Researcher: The binder covers a largely helical surface of a bacterial cytosolic protein, possibly a single domain, where hydrophobic and charged side chains mix.

The target is: MMFNQINNKNELEESYESEKKRIENELQNLNELRHRTRKENERSYDVFQYLKHEMNYSEDAQRKMTRNIEAYEQEINEIIRKQEWKLEEYKEDLKKSYEKQLDKLSD

The starting binder is: DLLKELRKPRLKKIADFLIENPTDKDPEVVLKLFVKVVGILLPDDDDFDDVKDLVADVGAAMPAAVKRRRR

In silico complex, binder last:
Amino acid sequence: MMFNQINNKNELEESYESEKKRIENELQNLNELRHRTRKENERSYDVFQYLKHEMNYSEDAQRKMTRNIEAYEQEINEIIRKQEWKLEEYKEDLKKSYEKQLDKLSD
Amino acid sequence: DLLKELRKPRLKKIADFLIENPTDKDPEVVLKLFVKVVGILLPDDDDFDDVKDLVADVGAAMPAAVKRRRR
Repeated sequence: MMFNQINNKNELEESYESEKKRIENELQNLNELRHRTRKENERSYDVFQYLKHEMNYSEDAQRKMTRNIEAYEQEINEIIRKQEWKLEEYKEDLKKSYEKQLDKLSD
Repeated sequence: DLLKELRKPRLKKIADFLIENPTDKDPEVVLKLFVKVVGILLPDDDDFDDVKDLVADVGAAMPAAVKRRRR
């Protein structure tokens, strides 16, 4: 078990709170990555407008470029969602391990 | 950094798009446009070295791509 080597309640609480903070920081980092991805995609739309004005692309070529921009953001958001799910699953496992060890020490 | 790792593949897709969809522009004009695109998408100058090969690839491919389009 994740906390089974900790036999002091204060040390257990500190370790649990520290690991919870680490998880929340990683979730915050993923949210910041989502915002950065959106900003980068806005720059990609600016690039597309620039190329459209300079190159006179057909409607079909314009649609292809738009789909490429959207696919990039979708791919990154899917990676983010998978990582968020893994962190939430770990957070639940962490809580179970903490509660089990806390019960053991309270008896 | 995930965004940093995906920037070169993203720029490669744009480079491929330019090569696959030539217009009546001279190849040197298209290359200058791609360099500008790189500058827009990579605002940090230190990142440019990572994509120099893509710039060279566009420069090498565009003369043939423009000739294919001239029909």

Modeller: Every structure and binding effect here is computed, not measured in a laboratory.

Researcher: Binder P27, in the second helix, has no steady target contact. Is P27I bad news for binding?

Modeller: Yes, the prediction is worse. Isoleucine makes no steady contact either, while binder V30 loses target M55 and binder P43 gains target R43. Proline may help shape this helix.

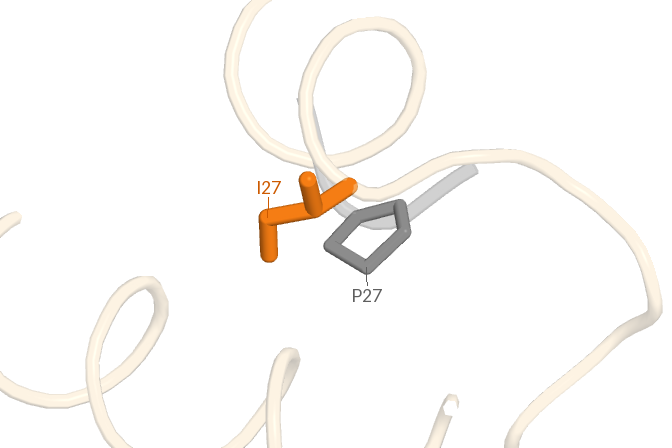
P27I, with no target residue nearby; close-ups show old side chains gray, new ones orange and target residues blue. Dashes in these pictures mark polar contacts in a single prediction; only those that persist from model to model count as bonds in the text.

Researcher: Binder R10, in the first helix, salt-bridges target E40, hydrogen-bonds to N41 and S44, and rests against Y72. How would R10K change the interaction?

Modeller: It is predicted to strengthen it, making this candidate the current lead. Lysine gives up target N41, keeps the others and adds I69. Its slimmer charged tip may fit better.

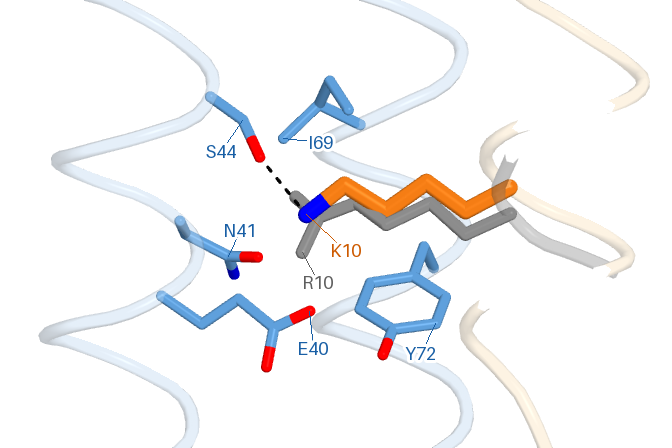
R10K with target E40, N41, S44, I69 and Y72.

Researcher: Binder L6 lies against target Y72 and I76. Judge L6N: does binding drop?

Modeller: No, it holds steady in the model, so leucine stays. Asparagine retains only target I76, suggesting that leucine's contact with Y72 is dispensable.

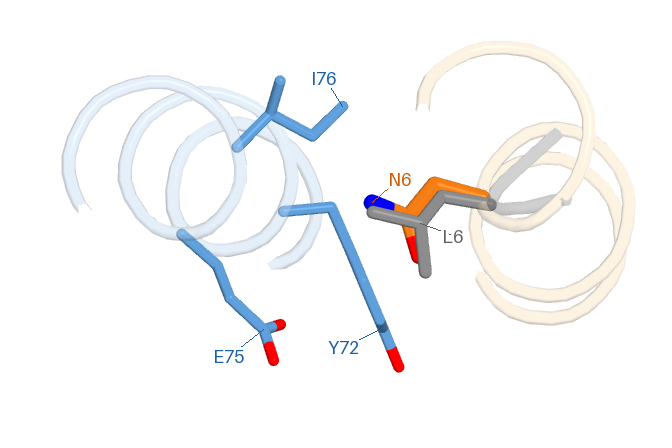
L6N with target Y72, E75 and I76.

Researcher: Binder L18 nestles against target L51, M55 and Y57. What does L18R do to affinity?

Modeller: It sharply reduces predicted affinity, and no reliable binding arrangement emerges. A long, charged side chain probably suits this hydrophobic patch poorly.

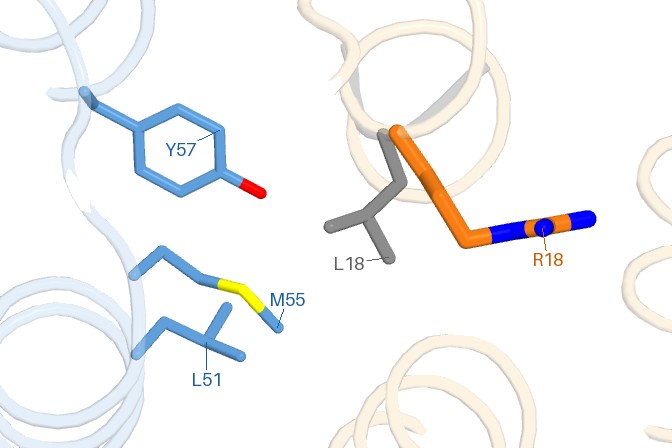
L18R with target L51, M55 and Y57.

Researcher: Binder R7 salt-bridges target E40, near the like-charged R43. Is R7E bad news?

Modeller: Yes, modelled binding weakens. Glutamate still touches target E40, but presumably repels what arginine attracted.

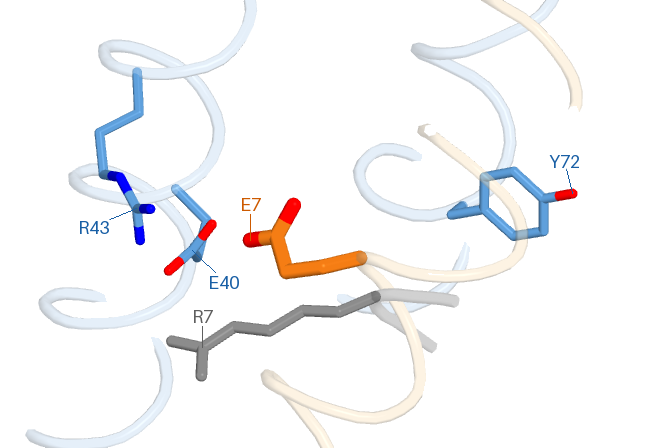
R7E with target E40, R43 and Y72.

Researcher: Binder K25, in a loop, leans on target M55. How would K25N change the interaction?

Modeller: It is expected to weaken it greatly. Asparagine has no lasting contact, and binder N21 and T23 both lose target Y57. Lysine's long carbon chain may hold the loop in place.

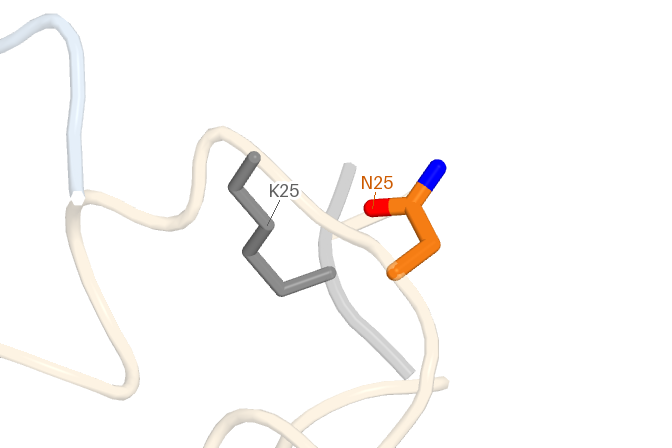
K25N, with the old binder laid onto the new pose and no target residue close enough to draw.

Researcher: Back at binder L18, which meets target L51, M55 and Y57, does binding drop with L18F?

Modeller: Yes, it drops steeply in the prediction. Phenylalanine reaches only target L51, and binder N21 loses its backbone hydrogen bond to target Y57, though contacts form elsewhere. Shape seems to matter alongside hydrophobicity.

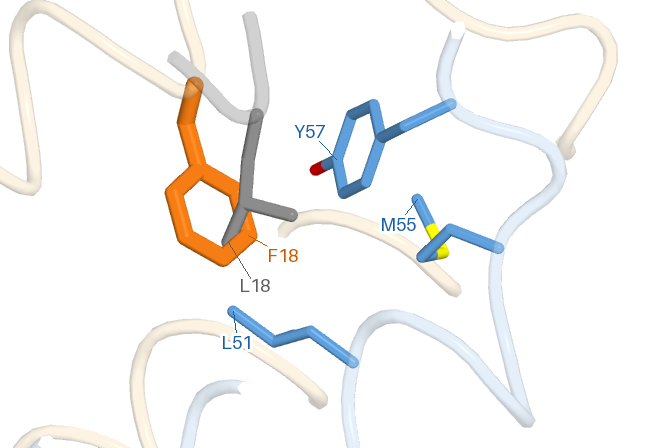
L18F with target L51, M55 and Y57.

Researcher: Binder K10 engages target E40, S44, I69 and Y72. What does K10V do to affinity?

Modeller: Computed affinity falls a long way. Valine keeps only target Y72, and the binder's first residues lose contacts too. It probably lacks the reach and charge that lysine and arginine share.

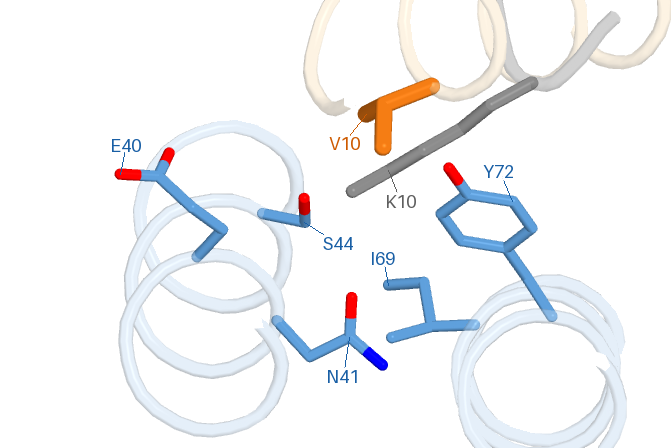
K10V with target E40, N41, S44, I69 and Y72.

Researcher: Binder I40, late in the second helix, sits on target V47. Is I40P bad news?

Modeller: Yes, very bad news for predicted binding. Proline loses target V47 and merely grazes R43. Lacking a backbone amide hydrogen, it may also distort the helix.

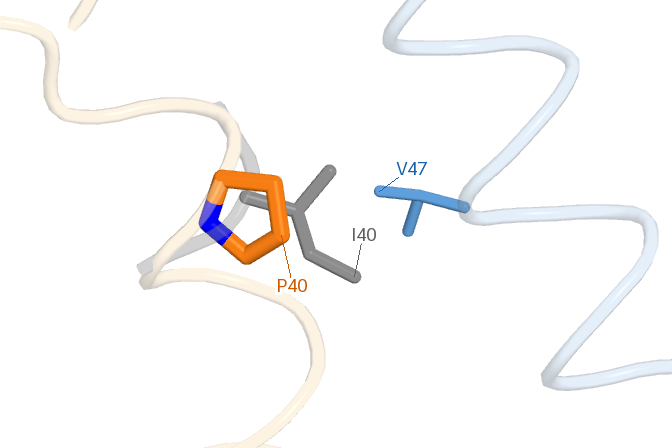
I40P with target V47.

Researcher: Binder L41 presses against target R43 and S44. How would L41E change the interaction?

Modeller: It would weaken it severely, according to the model, which cannot place the binder confidently. Despite the target arginine nearby, burying a negative charge here is probably costly.

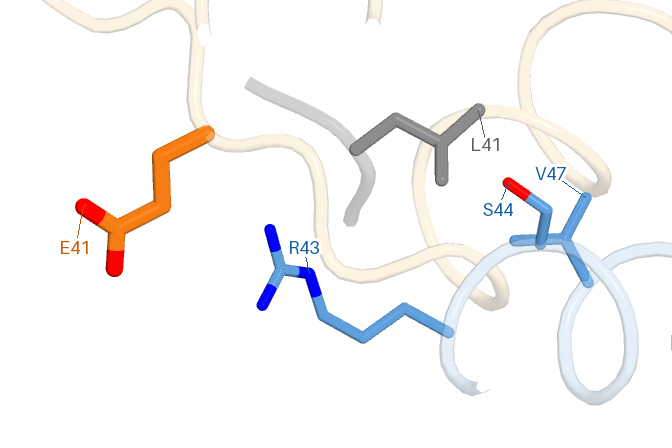
L41E laid onto the earlier design's pose, with target R43, S44 and V47.

Researcher: Judge L41Y, replacing that same leucine beside target R43 and S44: does binding drop?

Modeller: No, predicted binding is about level, and leucine is retained. Tyrosine touches target E40, R43, S44 and V47 and hydrogen-bonds to S44, while binder K10 loses target Y72. A ring appears to fit, but extra contacts need not bring a gain.

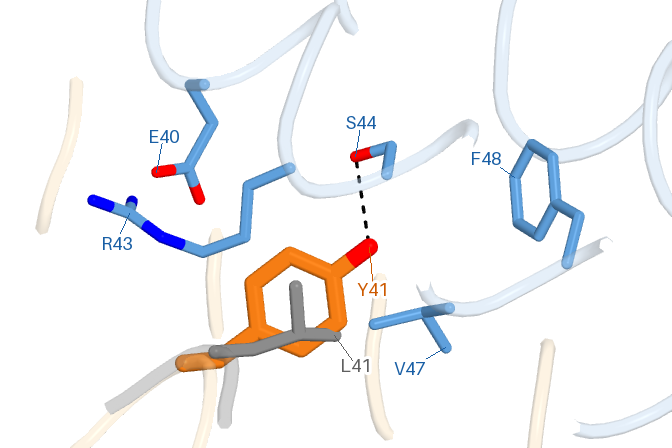
L41Y with target E40, R43, S44, V47 and F48.

Researcher: Binder F17 spans target Y57, A61, K64 and M65. What does F17L do to affinity?

Modeller: It cuts expected affinity heavily, leaving no trustworthy model of the complex. Leucine is hydrophobic too, but may be too small to cover this patch.

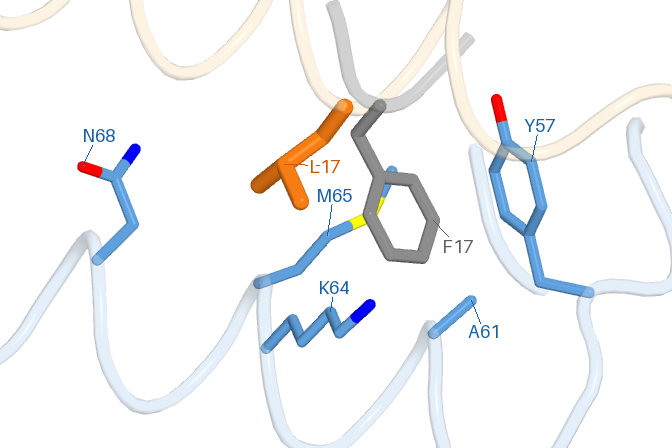
F17L with target Y57, A61, K64, M65 and N68.

Researcher: Binder V37, in the second helix, contacts target V47 and L51. Is V37S bad news?

Modeller: No, it's good news in the prediction, and this candidate becomes the current lead, carrying R10K with it. Serine touches only target V47, so the contacts don't explain the gain.

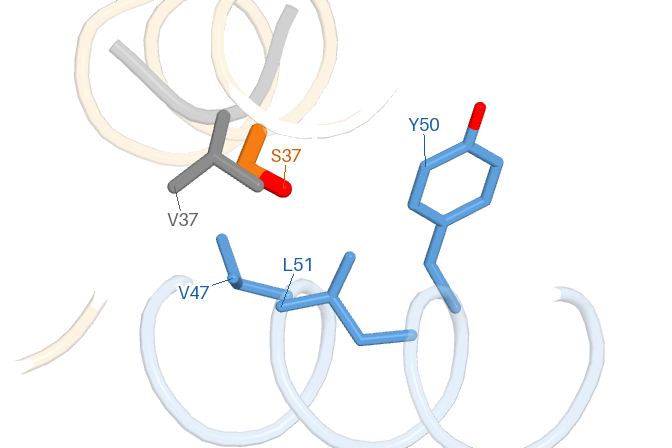
V37S with target V47, Y50 and L51.

Researcher: Binder R7 still lies against target E40 in a salt bridge. How would R7G change the interaction?

Modeller: It is predicted to weaken it drastically, with the binder's placement left uncertain. Like glutamate, glycine removes the charge pairing, and it may also loosen the first helix.

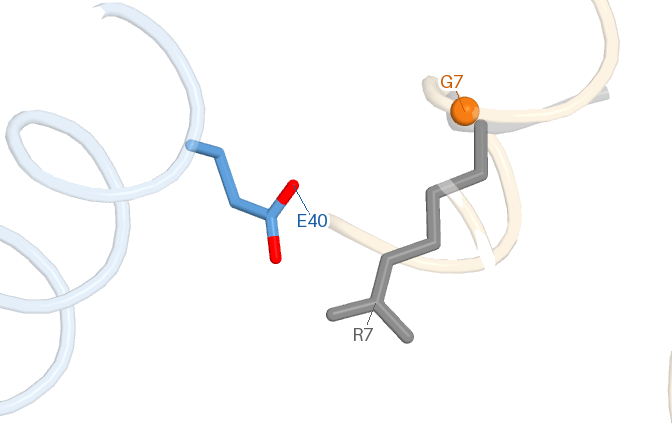
R7G with target E40.

Researcher: Binder L41 now touches target E40, R43 and S44, with a backbone hydrogen bond to R43. Does binding drop with L41V?

Modeller: Yes, modelled binding plunges, and no dependable arrangement appears. Valine is probably too short for a space that leucine and tyrosine can fill.

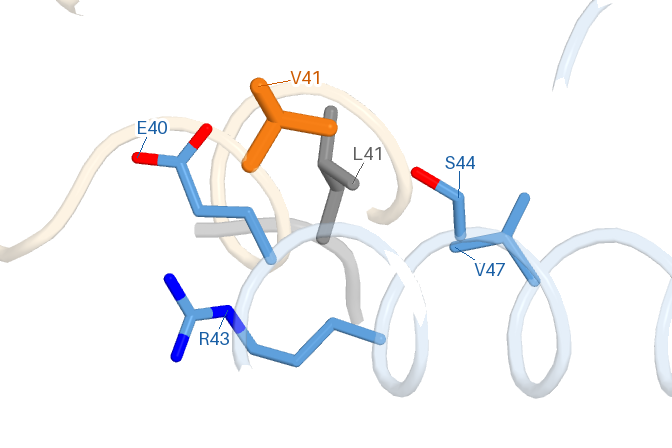
L41V with target E40, R43, S44 and V47.

Researcher: Binder L42, in the following loop, only brushes target E40. What does L42K do to affinity?

Modeller: It reduces computed affinity. Lysine just skims target R43 and forms no salt bridge with E40. Charge repulsion is possible, but such faint contacts explain little.

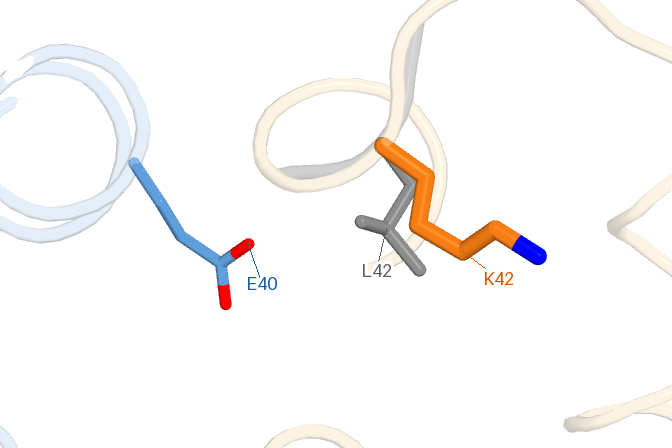
L42K with target E40.

Researcher: Is F17E bad news, replacing the binder ring that covers target Y57, A61, K64 and M65?

Modeller: Yes, the prediction is far worse, with no convincing placement. Glutamate could in principle pair with target K64, but like leucine it lacks the broad ring this patch seems to need.

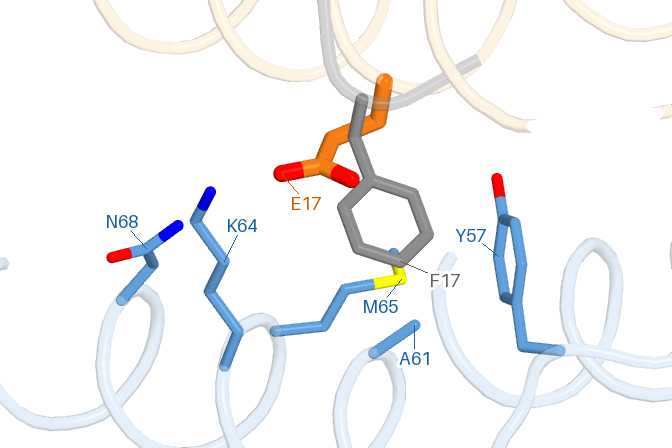
F17E with target Y57, A61, K64, M65 and N68.

Researcher: Binder L6 still rests on target Y72 and I76. How would L6I change the interaction?

Modeller: It is expected to strengthen it, giving a new current lead. Isoleucine meets target L33 and I76, with a backbone hydrogen bond to Y72, although binder D1 loses its salt bridge to target R36. Branching nearer the backbone may seat the helix better.

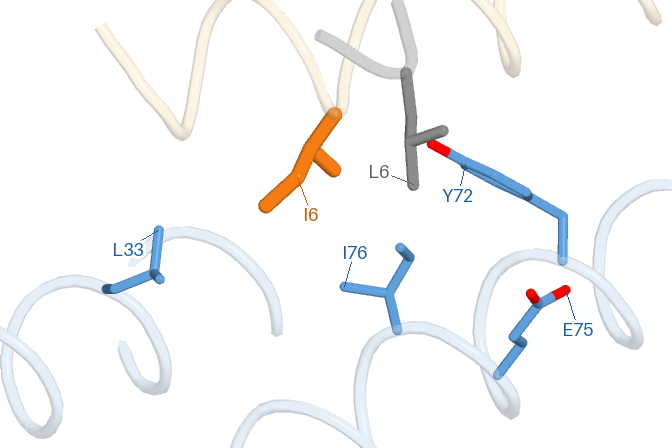
L6I with target L33, Y72, E75 and I76.

Researcher: Which design is best overall?

Modeller: The one combining L6I, R10K and V37S, which is predicted to bind far better than the start, with a confidently modelled interface.

Its sequence is: DLLKEIRKPKLKKIADFLIENPTDKDPEVVLKLFVKSVGILLPDDDDFDDVKDLVADVGAAMPAAVKRRRR

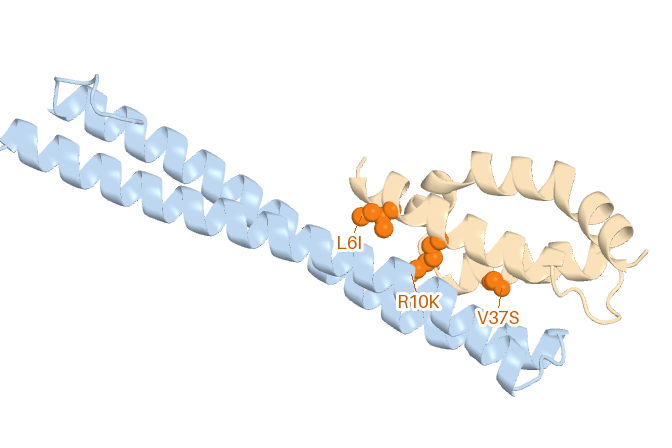
The final complex, with target pale blue, binder pale orange and side chains differing from the start as orange spheres.

Researcher: What does this target want from a binder?

Modeller: The predictions favor closely fitted hydrophobic side chains: binder F17 against target Y57, K64 and M65, binder L18 against target L51 and M55, and binder I40 against target V47. Binder position 41 takes leucine or tyrosine, and position 6 does best with isoleucine among those tried.

They also favor long, positive side chains. In the final model, binder R7 pairs with target E40, binder K10 pairs with target E73 rather than E40, and binder K25 lies along target M55. Small, polar serine is preferred to valine at binder position 37, and P27 and L42 are worth keeping.

On the binder, they argue against shrinking positions 10, 17, 25 or 41, enlarging 18, placing proline at 40, removing the positive charge at 7, or introducing the charges tried at 17, 18 and 41.